Binder mutants against a DUF86 domain-containing protein

The target is a DUF86 domain-containing protein from Methanoregulaceae.

Target sequence: MSEKRAYALFLYDMACAVDKILEYTKSLSRQNLLENELVKDAILRNIQVLGDAAKKVPPEFIASHQEIDWKGIAGLRDIITHQYFRVDWNILWTTIQEDLPPLSSTLHSLLERSLADDNGRSV

Starting binder: MSRREEKLSELTPEERELYDLLKIAIPSPYISGFGRAFFRFFLEGLAEDEGREEILRSLREQYGDSPDDFRREVEEYAERQRRIREARR

Co-folded model of the target and the binder:
């Protein structure tokens, strides 16, 4: 059993959560989001999934992949768990628009590399 | 004195130091939106008093038990974000 393969599952969960948030918001304006409690709840749930998965990624992978904001992601999840009704949606909107797309791209690239490593001799 | 100023005057020395560090970190161009949202929630939670202990526990779990540990972690975090943003270009 390889520690390398374990992180791929967590990266996959992270990528799925990020992509769901991006999908839920892709046709919304900031004002549309501010008025949509159902989408807000869906976003908060997926940030929780994202942060939970990020906390499980092995420390050596985290140390070698600092292009991902591991602490920020985990920290936001912790706050949302305790204070979700106080979320500053203007800041979170900016996060979704500016930080999630490159995070999604990074996660998918890392997953492709992880799968290649896992299958290195067969392909 | 505003309600916010009144609440801020009630902070312990440790809580005030963390509040001041968060205020410096939030506007930094090197903090990601995740980090900024996280620090904003801490800043607001410390100022409002409700749930303060849970907020402080989360901060200590993520950034250490003392203001010096927190300062070091925030500075390392800001430096990592600077490198990430430079790499995106």
């Amino acid at each position: 059993m390889s520690e390398k393969r374990a992180y791929a599952l967590f990266l996959y969960d992270m990528a799925c959560a990020v992509d769901k948030i991006l999908e839920y918001t892709k046709s919304l304006s900031r004002q549309n989001l501010l008025e949509n409690e159902l989408v807000k709840d869906a976003i908060l749930r997926n940030i929780q999934v994202l942060g939970d998965a990020a906390k499980k990624v092995p420390p050596e992978f985290i140390a070698s992949h600092q292009e991902i904001d591991w602490k920020g992601i985990a920290g936001l999840r912790d706050i949302i768990t305790h204070q979700y009704f106080r979320v500053d949606w203007n800041i979170l909107w900016t996060t979704i628009q500016e930080d999630l797309p490159p995070l999604s791209s990074t996660l998918h690239s890392l997953l492709e590399r992880s799968l290649a490593d896992d299958n290195g001799r067969s392909v | 004195m505003s309600r916010r100023e009144e609440k801020l005057s009630e902070l312990t020395p440790e809580e005030r130091e963390l509040y001041d560090l968060l205020k410096i970190a939030i506007p930094s161009p090197y903090i990601s939106g995740f980090g900024r949202a996280f620090f904003r929630f801490f800043l607001e939670g410390l100022a409002e008093d409700e749930g303060r202990e849970e907020i402080l526990r989360s901060l200590r779990e993520q950034y250490g038990d003392s203001p010096d540990d927190f300062r070091r972690e925030v500075e390392e975090y800001a430096e990592r974000q600077r490198r990430i943003r430079e790499a995106r270009r």

All structures and effects on binding described here are computed, and only experiments could confirm them.

1. Q: The starting binder has no reliably modelled position on the target, so the partners of Phe34, in its third helix, are unknown. What does Phe34→Gln do? A: The swap is computed to be unfavorable. The mutant cannot be placed reliably either, so contacts offer no explanation, though a polar amide may be a poor substitute for a hydrophobic ring.

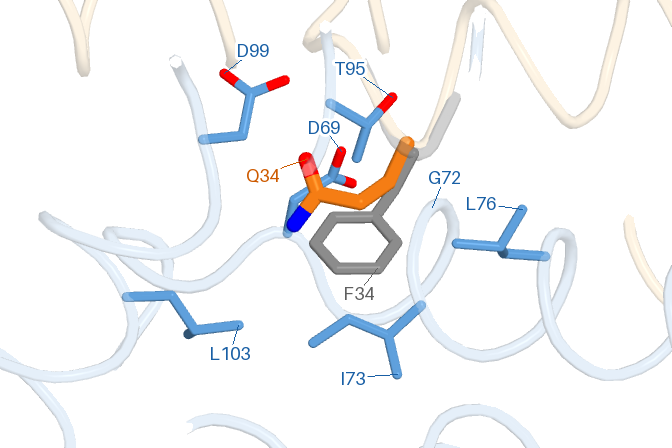
Binder swap Phe34→Gln, with the old side chain in gray, the new one in orange, and target residues including Ile73, Leu76 and Leu103 in blue. Throughout, dashed lines are the polar contacts of just the one model drawn; the text goes by what most predictions agree on, which may be fewer bonds.

2. Q: Arg85, in the binder's fifth helix, also has no known partners. How does Arg85→Gly fare? A: It is computed to be neutral, and the starting design is kept. The binding geometry remains uncertain, with no sign that this long, charged side chain matters.

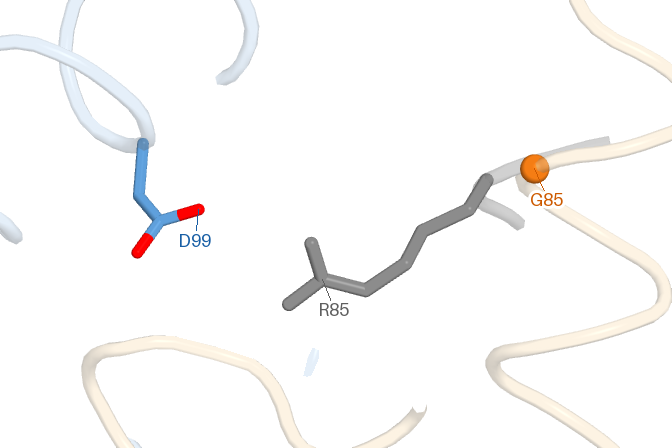
Binder swap Arg85→Gly, shown with target Asp99.

3. Q: Phe34→Arg puts a positive charge in place of the binder's ring, whose contacts are undefined. What follows? A: This mutant is computed to be unfavorable. No trustworthy arrangement emerges, but together with the glutamine result it suggests that position 34 prefers a nonpolar side chain.

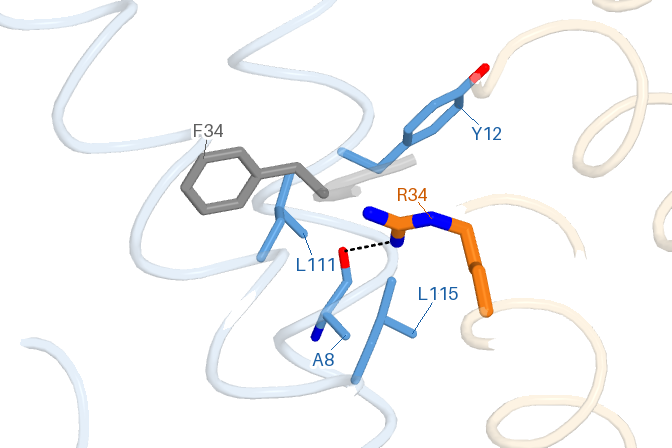
Binder swap Phe34→Arg, with the old binder overlaid on the new pose and target Ala8, Tyr12, Leu111 and Leu115 drawn.

4. Q: No contacts can be assigned to Gly33 in the binder's third helix. What is the effect of Gly33→Arg? A: The effect is computed to be unfavorable. There may be little room for a large side chain here, but the complex is too uncertain to show that.

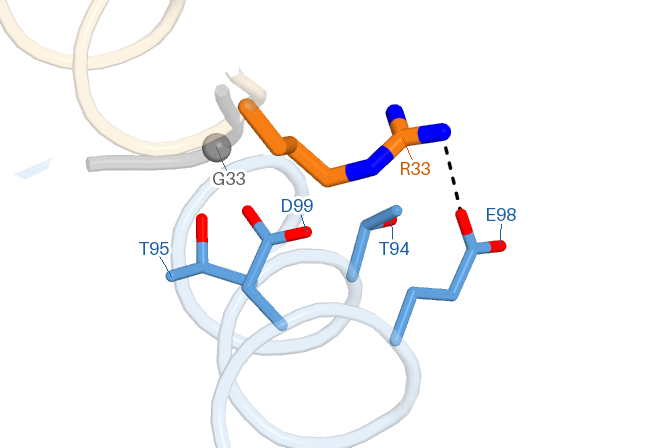
Binder swap Gly33→Arg, shown with target Thr94, Thr95, Glu98 and Asp99.

5. Q: Ser58 lies in the binder's fourth helix, its partners likewise unresolved. What does Ser58→Asn change? A: The exchange is computed to be neutral and is not kept. Trading one small polar group for another leaves the binder's placement in doubt.

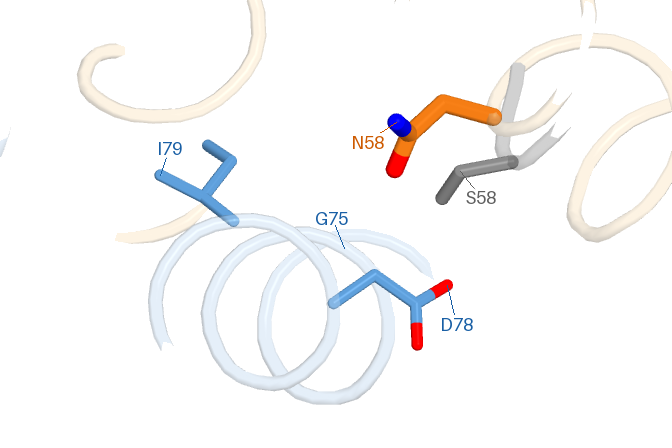
Binder swap Ser58→Asn, shown with target Gly75, Asp78 and Ile79.

6. Q: Gly35, in the binder's third helix, has no assignable contacts. How does Gly35→Ser fare? A: It is computed to be strongly favorable, and this mutant becomes the best design so far. The binder now takes a well-defined position, with Ser35 hydrogen-bonding to target Asp69 through both backbone and side chain. A short hydroxyl group and the adjoining backbone can grip a carboxylate together, which probably helps fix this helix on the target.

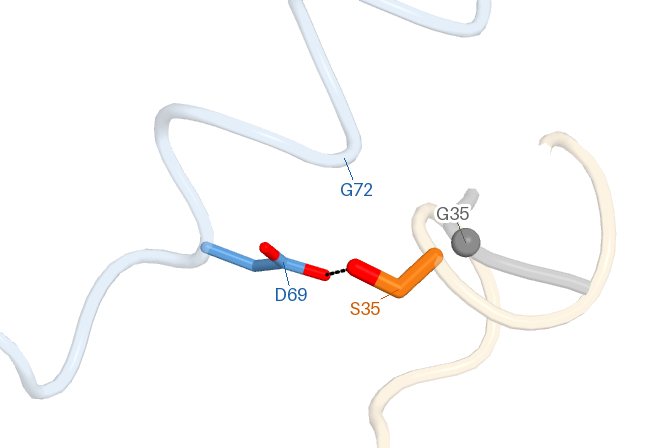
Binder swap Gly35→Ser, shown with target Asp69 and Gly72.

7. Q: With Ser35 in place, Arg40 in the binder's third helix rests against target Ile91. What does Arg40→Asn do? A: The swap is computed to be neutral, so Arg40 stays. Asn40 still meets Ile91, suggesting that this contact needs neither length nor charge. Elsewhere, binder Phe34 loses touch with target Asp99, and binder Ile55 with target Ile79, at no evident cost.

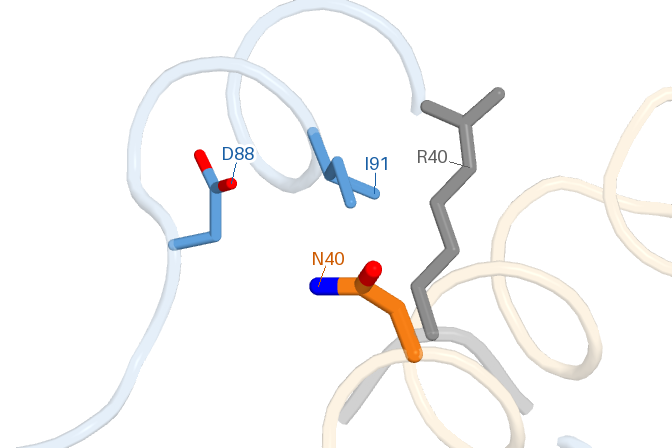
Binder swap Arg40→Asn, shown with target Asp88 and Ile91.

8. Q: Gln81, in the binder's fifth helix, hydrogen-bonds to the backbone of target Gln66. What comes of Gln81→Arg? A: The mutant is computed to be unfavorable and is dropped. Arg81 bonds to the backbone of target Glu67 instead. The longer, charged side chain may fit this spot less comfortably, although the exchange of partners does not clearly explain the result.

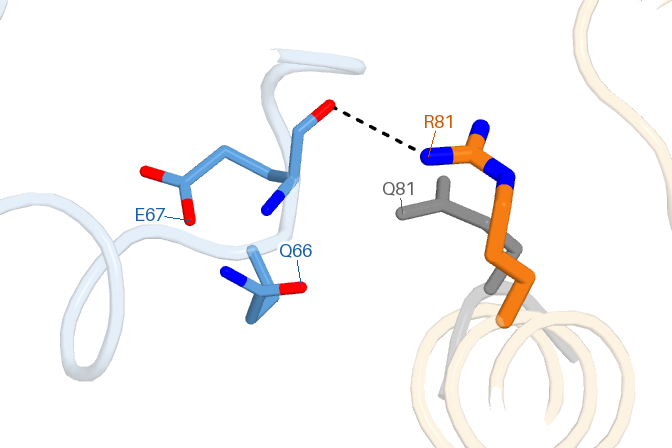
Binder swap Gln81→Arg, shown with target Gln66 and Glu67.

9. Q: Gln62, in the binder's fourth helix, lies against target Lys71 and makes a backbone hydrogen bond to it. What does Gln62→Ile do? A: It is computed to be neutral and is not carried forward. Ile62 keeps both interactions and adds contact with target Ala74, while binder Glu50 gains a salt bridge to target Arg86. A backbone bond requires no particular side chain, which may account for the tolerance.

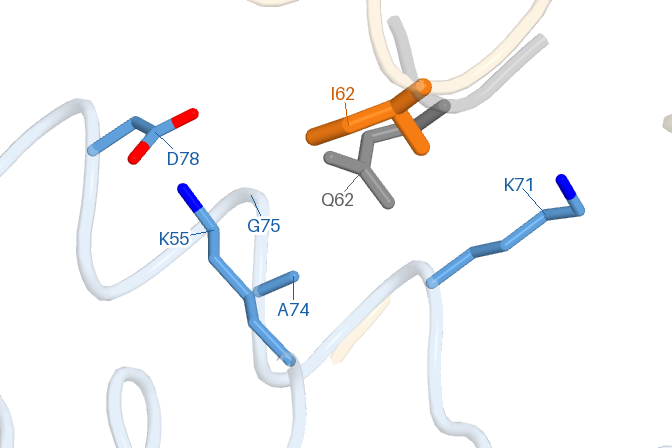
Binder swap Gln62→Ile, shown with target residues including Lys71, Ala74 and Asp78.

10. Q: Binder Phe34 nestles among target Gly72, Ile73, Thr95, Asp99, Leu100 and Leu103, while Glu54 in the binder's fourth helix touches target His82. How does Phe34→Asn/Glu54→Leu fare? A: The pair is computed to be strongly unfavorable, and the binder no longer has a dependable position. Taking a ring out of a largely hydrophobic pocket is a plausible cause, consistent with the earlier polar swaps at 34, but Leu54 may share the blame.

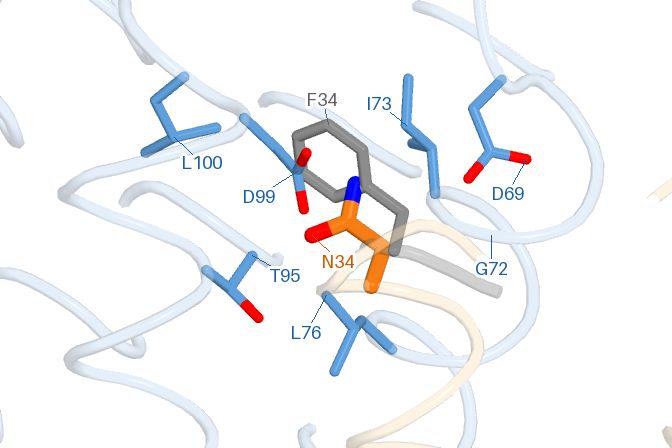
Binder swap Phe34→Asn, shown with target residues including Ile73, Leu76 and Leu100.

11. Q: Binder Phe34 occupies that pocket, whereas Phe42, farther along the same helix, only grazes target Ile79. How does Phe34→Trp/Phe42→Val fare? A: Together they are computed to be strongly favorable, and both join Ser35 in the best design so far. Trp34 keeps the old ring's partners and also reaches target Leu50, Asp69 and Leu76, while Val42 remains marginal to the interface. Hydrogen bonds from binder Gly33 to target Asp99 and from binder Ser58 to target Asp78 disappear. The larger ring may fill the pocket better, or valine may alter how the binder's helices settle, but this mutant cannot separate the two.

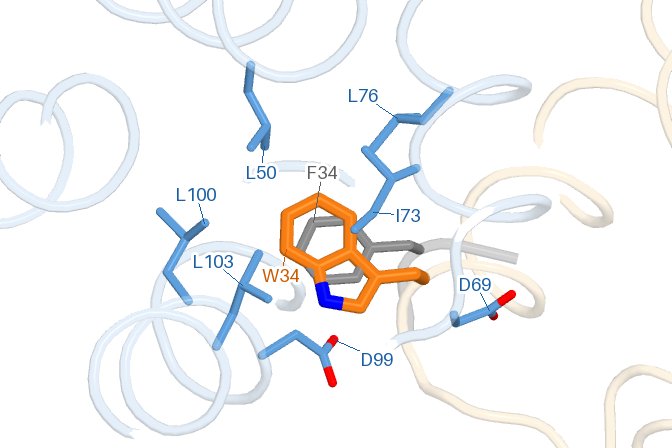
Binder swap Phe34→Trp, shown with target residues including Leu50, Ile73, Leu76, Leu100 and Leu103.

12. Q: Phe38, in the binder's third helix, covers target Gly75 and Ile79. What is the effect of Phe38→Tyr? A: The effect is computed to be neutral, and Phe38 stays. Tyr38 additionally touches target Leu76, and the hydrogen bonds just lost by binder Gly33 and Ser58 return. The ring common to both residues probably does the useful work.

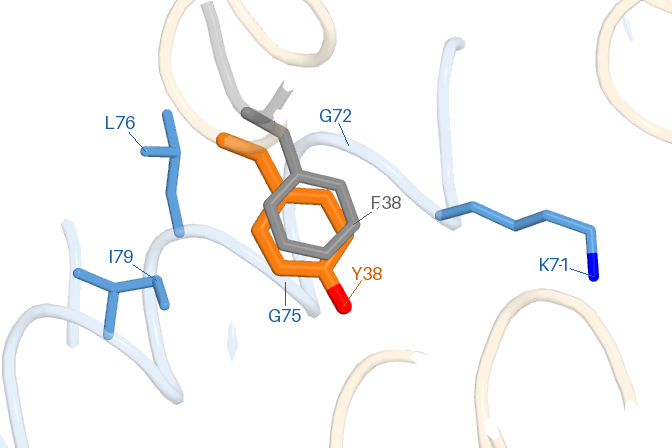
Binder swap Phe38→Tyr, shown with target residues including Gly75, Leu76 and Ile79.

13. Q: Binder Gln62 still touches target Lys71 and bonds to it through the backbone. What does Gln62→Ile do alongside Trp34 and Val42? A: Again it is computed to be neutral and is left out. Ile62 holds on to Lys71 and reaches target Ala74, and binder Ser58 regains its bond to target Asp78. These additions apparently bring little net benefit.

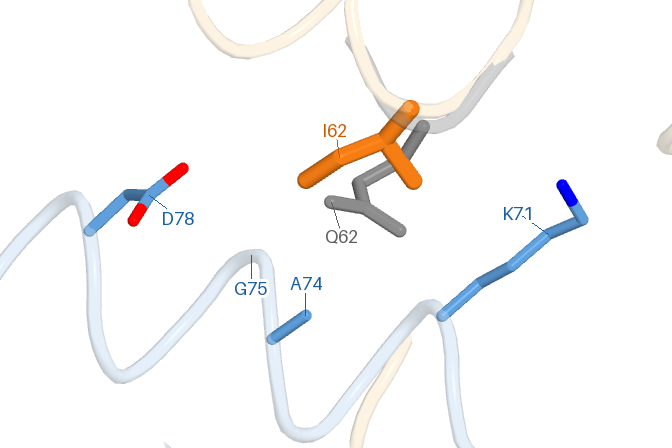
Binder swap Gln62→Ile, shown with target Lys71, Ala74, Gly75 and Asp78.

14. Q: Binder Trp34 sits in the pocket lined by target Leu50, Ile73, Leu76, Leu100 and Leu103, and binder Gln62 meets target Lys71. What comes of Trp34→Asn/Gln62→Tyr? A: This mutant is computed to be strongly unfavorable. Asn34 touches only target Gly72 and Ile73, and binder Phe41 parts from target Ile91 and Leu92. Tyr62 keeps the Lys71 interactions, spreads over target Ala74, Gly75 and Asp78, and hydrogen-bonds to target Lys55 and Asp78. Binder Gly33 also gains backbone bonds to target Thr95 and Asp99, and binder Arg40 a salt bridge to target Asp88. Neither swap is isolated, but the likeliest reading is that new polar contacts cannot make up for an emptied hydrophobic pocket.

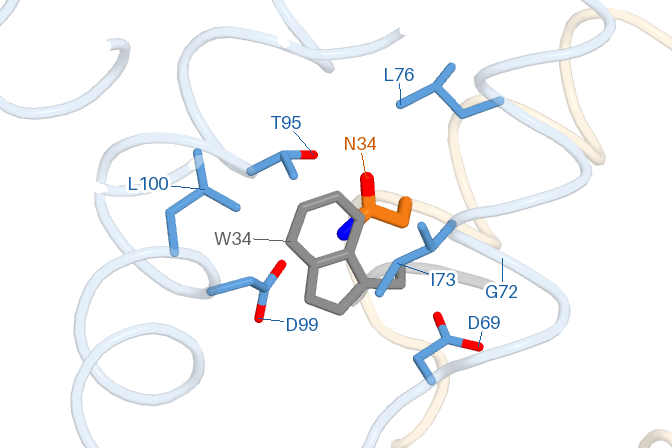
Binder swap Trp34→Asn, shown with target residues including Gly72, Ile73, Leu76 and Leu100.

15. Q: Phe41, in the binder's third helix, contacts target Leu76, Ile79, Val87, Asp88, Ile91 and Leu92. What does Phe41→Ala do? A: The swap is computed to be favorable and enters the best design so far. Ala41 touches just target Ile79 and Arg86, but binder Gly33 gains backbone hydrogen bonds to target Thr95 and Asp99. Binder Trp34 reaches target Ile47 while leaving Asp69 and Asp99, and binder Glu44 no longer sits near the like charge of target Asp88. Removing the bulky ring may let the whole helix seat more comfortably.

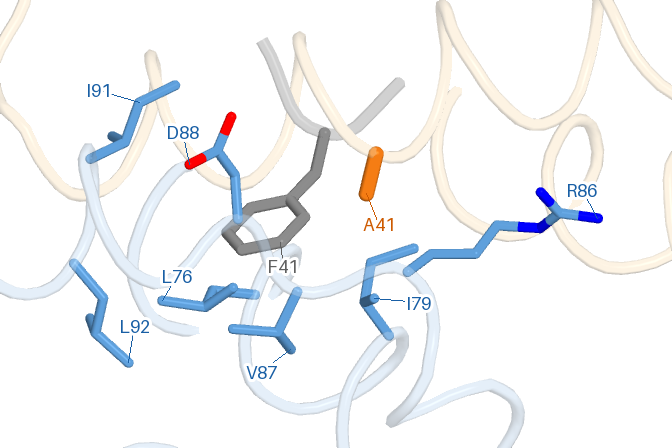
Binder swap Phe41→Ala, shown with target residues including Ile79, Arg86, Asp88, Ile91 and Leu92.

16. Q: With Ala41 present, binder Phe38 lies over target Gly75, Leu76 and Ile79. How does Phe38→Tyr fare here? A: It is computed to be neutral and is not adopted. Tyr38 has the same partners, and binder Ser58 bonds to target Asp78. The added hydroxyl seems to be tolerated without finding a useful role.

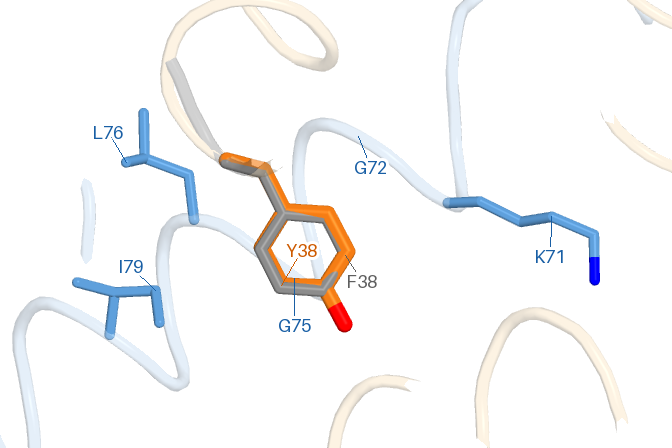
Binder swap Phe38→Tyr, shown with target Lys71, Gly72, Gly75, Leu76 and Ile79.

17. Q: Binder Phe38 covers that same patch, and binder Gln62 remains against target Lys71. What follows from Phe38→Tyr/Gln62→Ile? A: The combination is computed to be neutral, leaving the best design so far unchanged. Tyr38 keeps the ring's contacts, Ile62 adds target Ala74, and binder Ser58 bonds to target Asp78. As when tried separately, both swaps appear simply to preserve the interactions that matter.

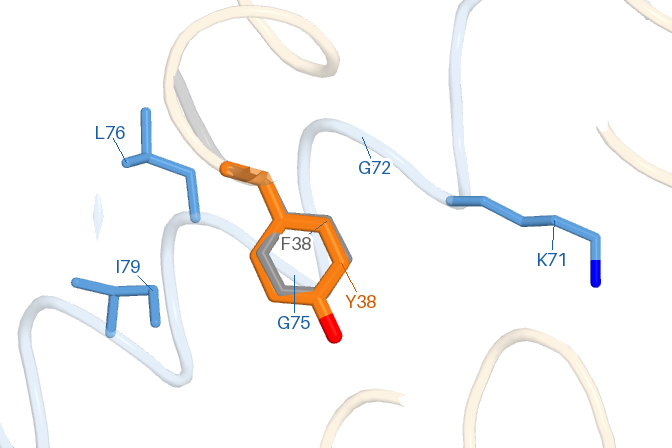
Binder swap Phe38→Tyr from the paired mutant, shown with target residues including Gly75, Leu76 and Ile79.

18. Q: Binder Trp34 now contacts target Ile47, Leu50, Gly72, Ile73, Leu76, Thr95, Leu100 and Leu103. What does Trp34→Phe do? A: The swap is computed to be neutral, and Trp34 stays. Phe34 reaches all of those partners except Ile47, while binder Phe38 loses contact with target Leu76. Either aromatic ring seems sufficient in this setting, which cautions against crediting tryptophan alone for the gain from Phe34→Trp/Phe42→Val.

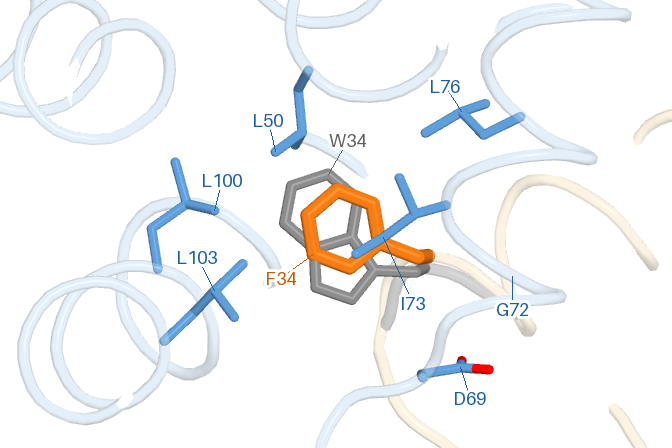
Binder swap Trp34→Phe, shown with target residues including Leu50, Ile73, Leu76, Leu100 and Leu103.

The best design overall is mutant 15, which carries Phe34→Trp/Gly35→Ser/Phe41→Ala/Phe42→Val. It is computed to be far more favorable than the start, and its interface is predicted with confidence.

Final binder: MSRREEKLSELTPEERELYDLLKIAIPSPYISGWSRAFFRAVLEGLAEDEGREEILRSLREQYGDSPDDFRREVEEYAERQRRIREARR

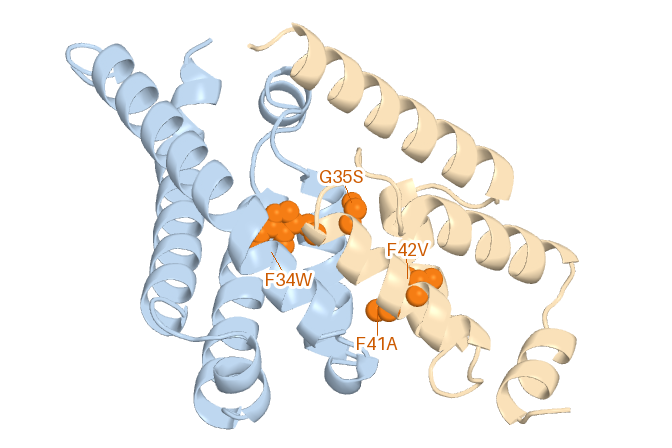
The whole final complex, with the target in pale blue, the binder in pale orange and the side chains that differ from the start as orange spheres.

The predictions favor an interface built around the binder's third helix. Position 34 wants an aromatic ring, tryptophan or phenylalanine, for the pocket formed by target Leu50, Ile73, Leu76, Leu100 and Leu103. Beside it, serine at 35 hydrogen-bonds to target Asp69, as do binder Ser32 and Tyr77, while binder Gly33 offers its backbone to target Thr95 and Asp99. Phenylalanine or tyrosine serves at binder position 38, over target Gly75, Leu76 and Ile79. At binder position 41, small alanine is preferred to phenylalanine, and valine at 42 belongs to a favorable pair without having been tested alone.

The binder's fourth and fifth helices extend the interface. Position 62 meets target Lys71 about equally well as glutamine or isoleucine, and position 81 does better as glutamine than as arginine. The predictions argue against polar or charged replacements for the ring at binder position 34 and, on less certain structural grounds, against arginine at 33. They also discourage adding contacts for their own sake, since extra hydrogen bonds and salt bridges away from the pocket repeatedly leave predicted binding no better.